# Editing a minibinder against ribonuclease VapC

The target is the bacterial ribonuclease VapC.

Target sequence: MYLLDANICIDFMHGHLPYAYDLMRSSDPRLFKIPAIVEGELRLGIVKSKQSEKTRWLVDEFMLPFEVLPFDSECAHIYARIRGELEMAGKVIGPNDLLIAATALANNAVLVTGNVDEFKRVPGLSIESWYEMTWEELGMGSLAEPERL

Starting binder sequence: MDKRWRLWFLLFLIIQSAYDSLSLKQLKEIRKEFDKKEYEDNISELKKLVKKYNSKGESPVDFVFKD

The structures and effects described here are predictions from a structural model and have not been verified by experiment.

## Round 1: R31→W

Q: Binder R31, in helix 2, lies against target W57 and forms a salt bridge with target E61. What is the predicted binding consequence of R31→W?

A: Reduced binding. W31 still touches E61, but the salt bridge and the W57 contact are gone. This spot probably suits a long, positive side chain that can lie along the ring and pair with the acid. The starting design remains the running best.

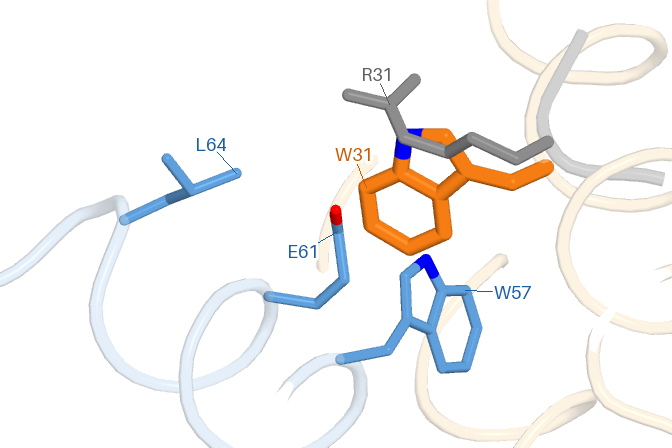
R31→W beside target W57, E61 and L64, with the old side chain gray, the new one orange and target residues blue. Only one of the repeated predictions is pictured each time, with dashes for its possible hydrogen bonds; the discussion ignores those that don't recur across predictions.

## Round 2: Q16→I and Y19→F

Q: In binder helix 1, Q16 touches target H14 and G15 and hydrogen-bonds to target Y21 and the target F12 backbone. Y19 contacts target K54 and L58 and hydrogen-bonds with K54. Gain, loss or no change from Q16→I with Y19→F?

A: No change is predicted. I16 trades its hydrogen bonds for nonpolar contact with target M13 and Y21. F19 loses the bond to the K54 backbone but keeps its own backbone bond and its packing. The lost bonds may be dispensable, or offset by the new contact. Neither edit is kept.

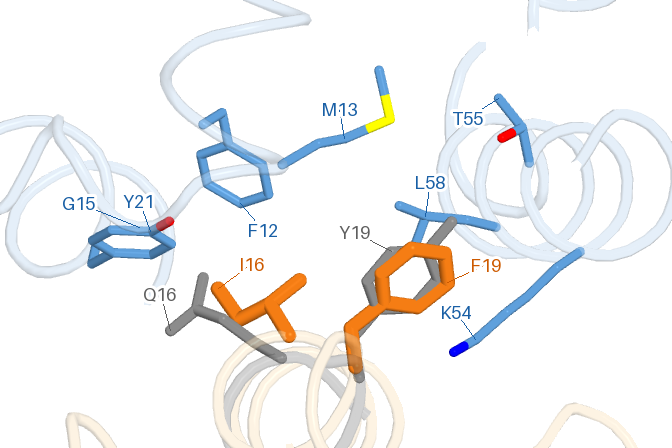
Q16→I and Y19→F near target M13, Y21, K54 and L58, with the old binder laid onto the new pose.

## Round 3: P60→I

Q: Binder P60, in helix 5, only grazes target G15. Is binding impaired by P60→I?

A: Not at all; it's predicted to be enhanced. I60 reaches target L143, and elsewhere binder W5 gains a hydrogen bond to the target S27 backbone. Isoleucine probably offers the leucine a better hydrophobic partner, and removing proline may also ease the helix. This design becomes the running best.

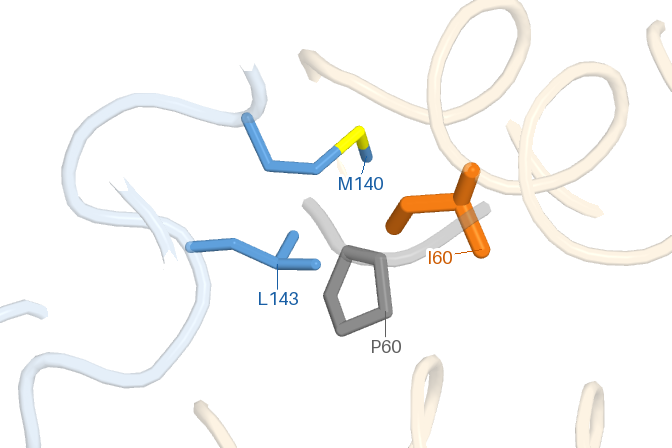
P60→I beside target M140 and L143, with the old binder laid onto the new pose.

## Round 4: F63→Y

Q: Binder F63, in helix 5, nestles among target Y21, D22, R25, W135, L138 and M140, and its backbone hydrogen-bonds to R25. Is binding gained or reduced with F63→Y?

A: Neither; the model leaves it unchanged. Y63 hydrogen-bonds to D22 and stays against R25 and M140, but loses the other contacts. The new bond may roughly repay the lost packing. F63 stays.

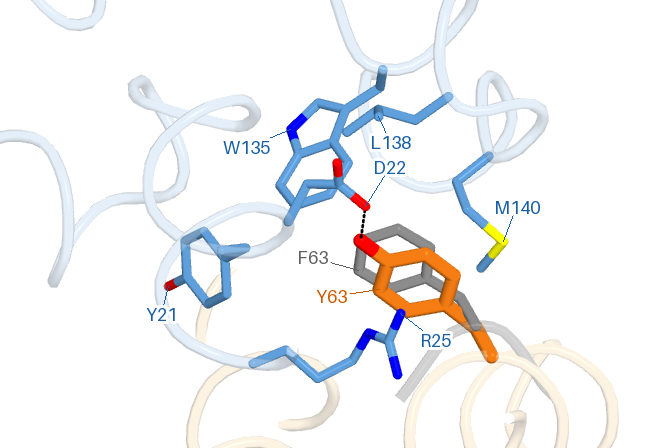
F63→Y among target Y21, D22, R25, W135, L138 and M140.

## Round 5: Q16→F and F63→A

Q: In the running best, binder Q16 touches target H14 and G15, while F63 occupies the site between target R25, W135 and M140. Tighter or looser binding after Q16→F with F63→A?

A: Looser, by prediction. F16 keeps its neighbours and adds target L149, but A63 only brushes R25, and binder K66 also loses contact with R25. Emptying a largely hydrophobic site is a plausible cause, although the two edits cannot be separated. Both are dropped.

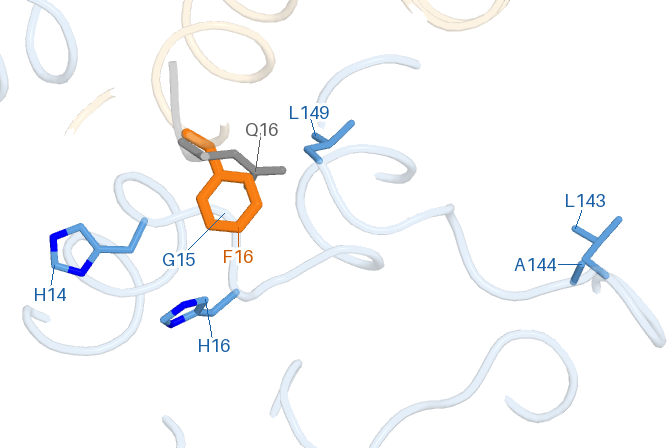
Q16→F near target H14, G15 and L149.

## Round 6: M1→N and F63→L

Q: Binder M1, at the chain's start, hardly meets target R25, whereas F63 has broad contact around R25 and M140. How does M1→N with F63→L affect predicted binding?

A: Binding is unaltered. N1 is as peripheral as the methionine. L63 gives up most of the ring's contacts but rests against target M140 and L143, suggesting that a sizeable hydrophobic side chain can serve here without being aromatic. The running best stands.

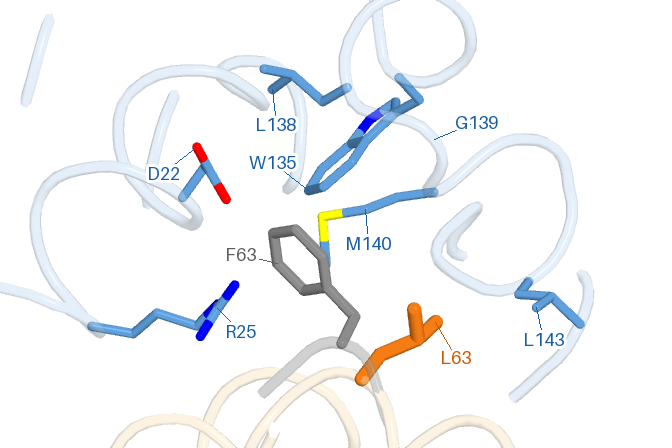
F63→L near target R25, W135, M140 and L143.

## Round 7: R6→D

Q: Binder R6, in helix 1, sits close to target R25, another positive residue. Gain, loss or no change from R6→D?

A: A predicted loss. D6 does form a salt bridge with R25, but binder F63 and K66 lose their backbone hydrogen bonds to that arginine, and F63 no longer leans on it. The aspartate may draw R25 away from more useful partners, so an attractive charge pair needs judging along with its surroundings. R6 stays.

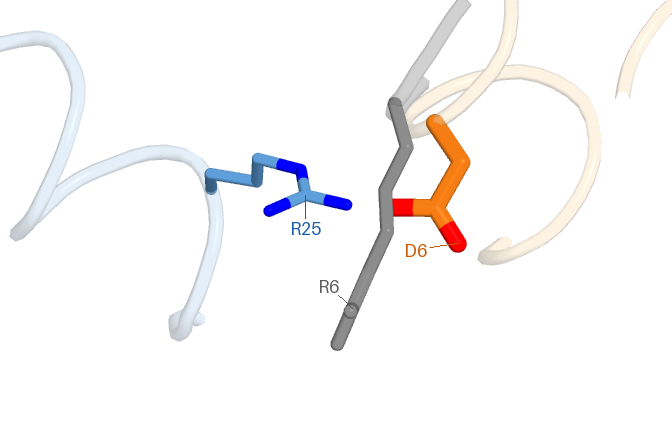
R6→D beside target R25.

## Round 8: L24→R and N54→V

Q: Binder L24, in helix 2, rests against target E53 and W57. Binder N54, in a loop, has no lasting target contact. Is binding impaired by L24→R with N54→V?

A: Yes, it's predicted to be severely impaired. R24 forms a salt bridge with E53 but leaves W57, and binder R31 loses W57 too. V54 makes no steady contact. Uncovering the tryptophan probably costs more than an exposed salt bridge returns, though an effect of valine on the loop cannot be excluded. Neither edit is kept.

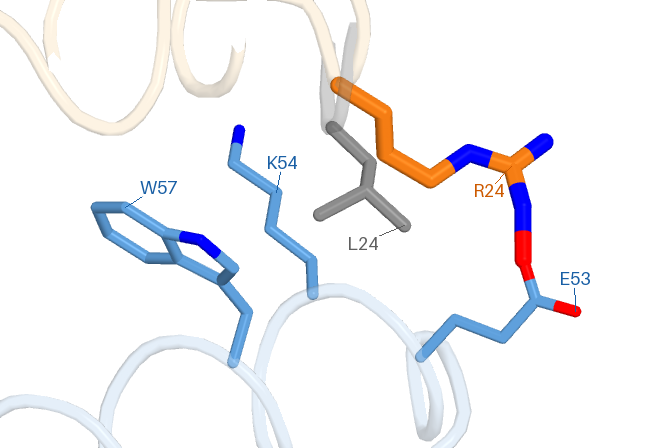
L24→R near target E53, K54 and W57.

## Round 9: F9→W and A18→L

Q: In binder helix 1, F9 contacts target F12, Y21, M24 and R25, and A18 just reaches target L149. Is binding gained or reduced with F9→W and A18→L?

A: Neither; it's expected to be unchanged. W9 keeps the same partners and L18 settles against L149, while a few contacts elsewhere fade, including binder W5 with target F32. The site seems to accept a larger ring without rewarding it. The running best stays.

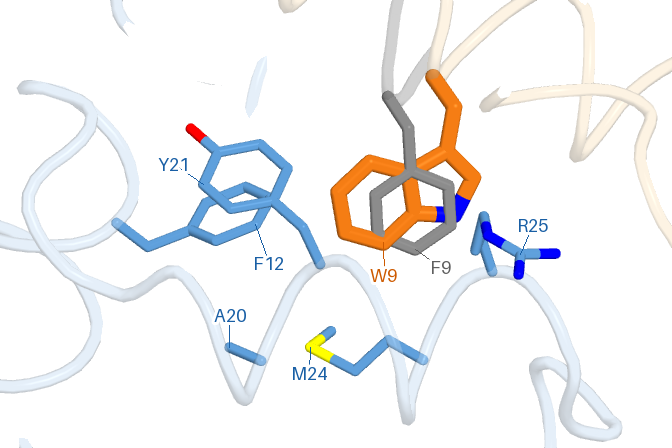
F9→W among target F12, Y21, M24 and R25.

## Round 10: S59→A

Q: Binder S59, in helix 5, skims target M140. Tighter or looser binding after S59→A?

A: Neither, really, in the model. A59 is equally marginal, and new contacts elsewhere with target S142 and E147 bring no clear benefit. The serine hydroxyl appears to contribute little. The edit is not carried forward.

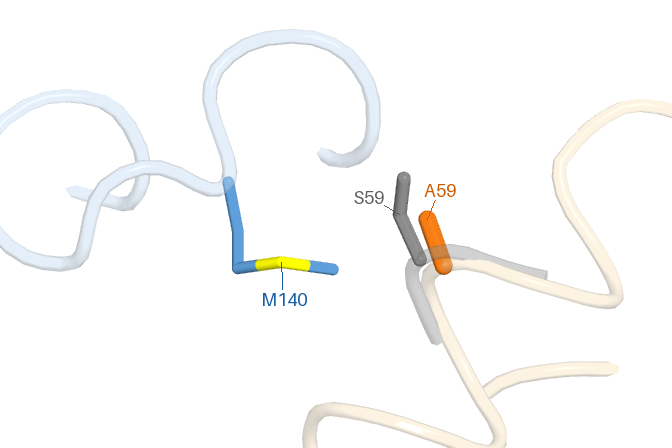
S59→A near target M140.

## Round 11: Y19→F and N54→H

Q: Binder Y19 lies against target K54 and L58 and hydrogen-bonds with K54, while binder N54 has no stable target partner. What is the predicted consequence of Y19→F with N54→H?

A: Enhanced binding. F19 retains the packing and its own backbone bond to K54, losing the bond to the K54 backbone. H54 now contacts target E147. That added loop contact may help, but neither edit is tested alone, and Y19→F gave no net gain alongside Q16→I. Both edits enter the running best.

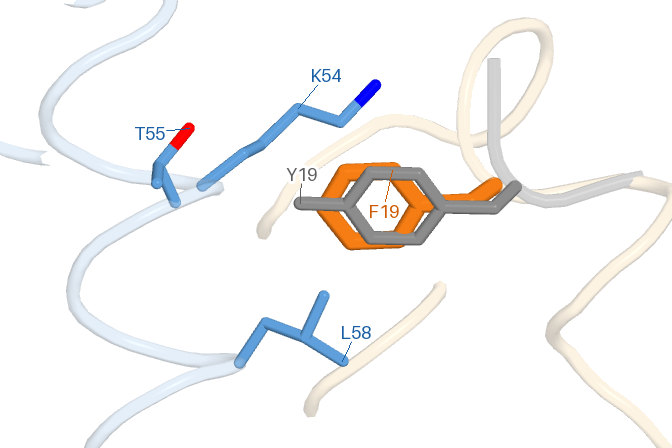
Y19→F beside target K54, T55 and L58.

## Round 12: D2→N and S17→Q

Q: In binder helix 1, D2 has no steady target contact and S17 lightly touches target E145 and E147. Gain, loss or no change from D2→N with S17→Q?

A: No change is computed. N2 grazes target P29, and Q17 finds no lasting partner. Both probably sit too near the edge of the interface for these polar swaps to matter. Neither is kept.

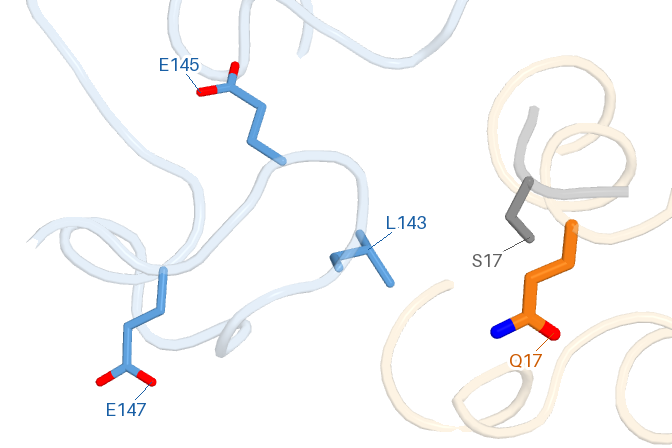
S17→Q near target L143, E145 and E147.

## Round 13: N42→D and V64→I

Q: Binder N42, in a loop, makes no regular target contact, and V64, in helix 5, only brushes target R25. Is binding impaired by N42→D with V64→I?

A: No, it's predicted to be preserved. D42 stays out of contact and I64 remains marginal, so the added charge and bulk probably have little to act on. Some contacts shift elsewhere without a net effect. The running best stands.

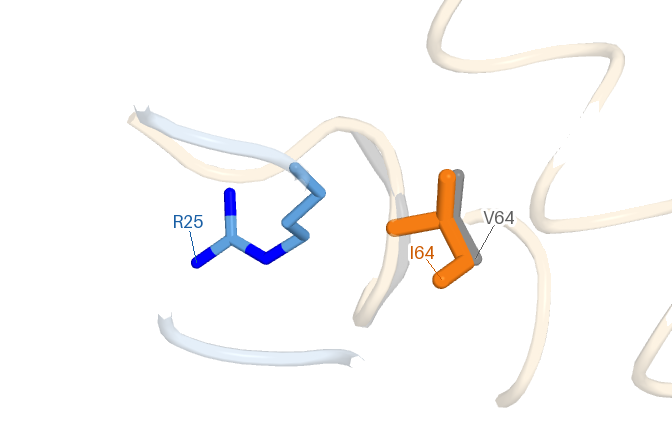
V64→I near target R25.

## Round 14: F9→L and S17→Q

Q: Binder F9 sits among target F12, Y21, M24 and R25, while S17 is at the fringe near target E145 and E147. Is binding gained or reduced with F9→L and S17→Q?

A: Neither; predicted binding is unchanged. L9 reaches the same partners as the ring, and Q17 this time hydrogen-bonds to the target L143 backbone. Binder W5 loses its R25 contact and its bond to target S27, which may offset any benefit. Both edits are set aside.

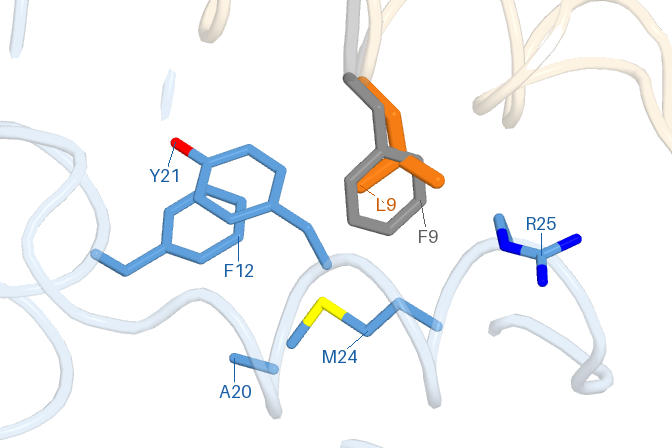
F9→L among target F12, Y21, M24 and R25.

## Round 15: S17→T and F19→N

Q: Binder S17 grazes target E145 and E147. F19 lies against target K54 and L58, with a backbone hydrogen bond to K54. Tighter or looser binding after S17→T with F19→N?

A: Looser, the model predicts. T17 meets target L143, but N19 loses K54 and L58 and only skims target R148. A small polar side chain probably cannot cover the leucine and the lysine's carbon chain as a ring does, though T17 may share responsibility. Neither edit is kept.

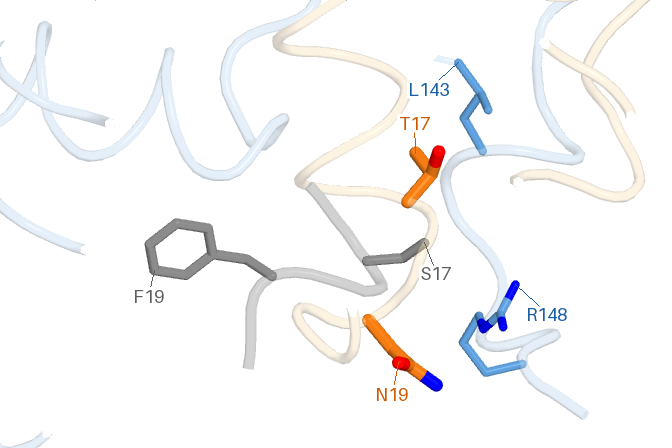
F19→N and S17→T near target L143 and R148, with the old binder laid onto the new pose.

## Round 16: H54→N and I60→F

Q: Binder H54 touches target E147, and I60 now contacts both target M140 and L143. How does H54→N with I60→F affect predicted binding?

A: Binding is unaltered. N54 lets go of E147, and binder S55 loses its hydrogen bond to it, while F60 keeps both hydrophobic partners. Either the histidine matters little or the larger ring compensates; this pair cannot tell us which. The running best keeps H54 and I60.

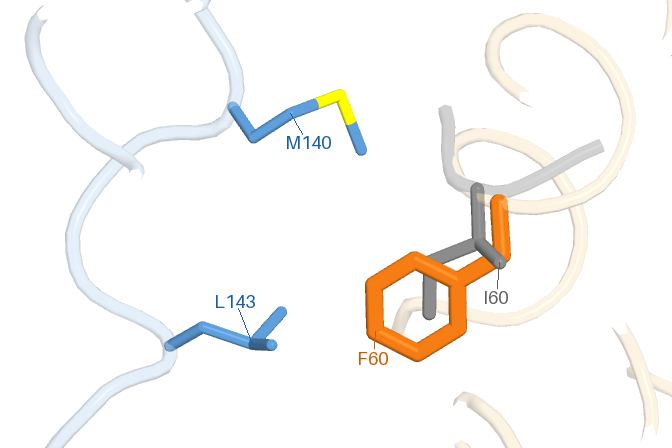
I60→F beside target M140 and L143.

## Round 17: F9→L

Q: Binder F9 contacts target F12, Y21, M24 and R25. Gain, loss or no change from F9→L on its own?

A: No change is predicted. L9 preserves those contacts, although binder W5 again loses R25. This isolated edit suggests that position 9 does not need an aromatic ring when another hydrophobic group fills the space. F9 stays.

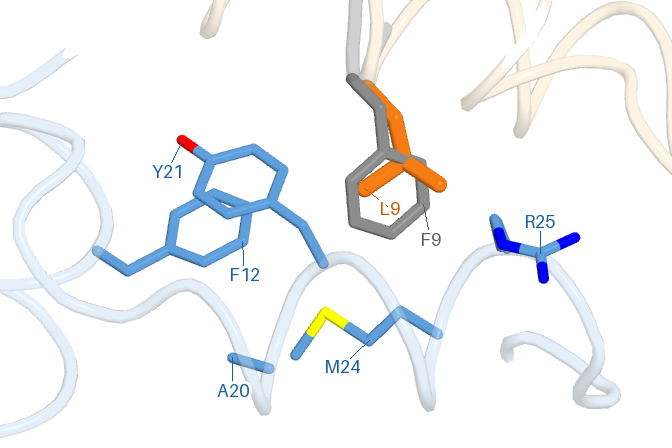
F9→L alone, near target F12, Y21, M24 and R25.

## Round 18: F9→Y and L22→F

Q: Binder F9 lies in the patch around target F12 and M24. Binder L22, in the loop after helix 1, hydrogen-bonds through its backbone to target K54. Is binding impaired by F9→Y with L22→F?

A: Yes, heavily impaired in the prediction. Y9 hydrogen-bonds to the target Y21 backbone and touches Y21 and R25, but leaves target F12 and M24. Binder W5 and F12 also lose contacts. Since tryptophan and leucine are tolerated at position 9, the hydroxyl is a likelier problem than size. F22 keeps its backbone bond, but its bulk could also contribute. Both edits are dropped.

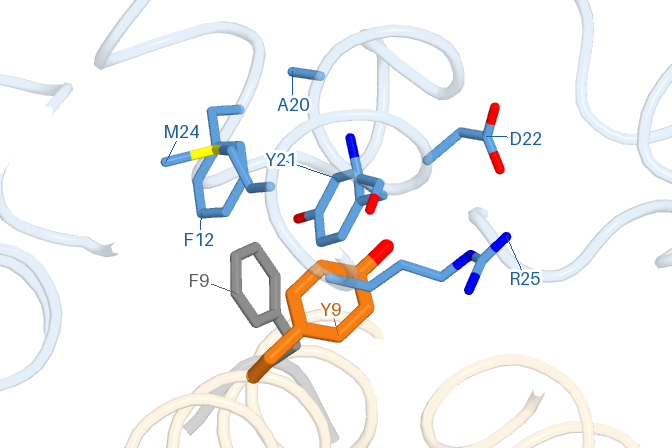
F9→Y near target F12, Y21, M24 and R25.

## The final design

The overall best is the round 11 design, carrying P60→I, Y19→F and N54→H. It is predicted to bind far better than the starting design, and its modelled interface is confident.

Final binder sequence: MDKRWRLWFLLFLIIQSAFDSLSLKQLKEIRKEFDKKEYEDNISELKKLVKKYHSKGESIVDFVFKD

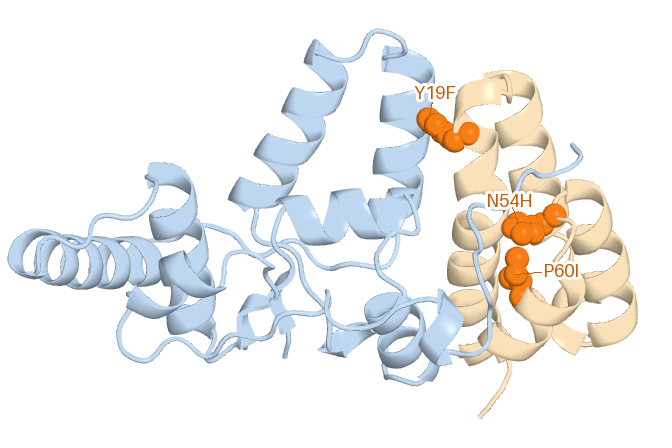
The final complex, with the target pale blue, the binder pale orange and the side chains that differ from the start as orange spheres.

## What this target wants from a binder

The predictions favor a hydrophobic face on binder helix 1. Its W5, W8, F9 and F12 together cover target F12, Y21, M24, F62, P65 and F66, although only position 9 among them is edited here. That position accepts phenylalanine, leucine or tryptophan. Binder position 19 appears to suit an aromatic ring against target K54 and L58.

On helix 2, the predictions favor keeping target W57 covered, with leucine at binder position 24 and an arginine at 31 that also pairs with target E61. On helix 5, they favor substantial hydrophobic side chains at 60 and 63, facing target M140 and L143 and the site beside W135. P60→I is the only edit predicted to help by itself. Histidine at binder 54, next to target E147, belongs to a favorable pair but is not shown to be essential. The swaps tried at binder 1, 2, 42, 59 and 64 make little predicted difference.

The predictions argue against tryptophan at binder 31 and aspartate at 6. With less certainty, because each comes with a second edit, they also argue against tyrosine at 9, asparagine at 19, arginine at 24 and alanine at 63. Above all, they favor preserving existing packing over trading it for a new salt bridge or hydrogen bond.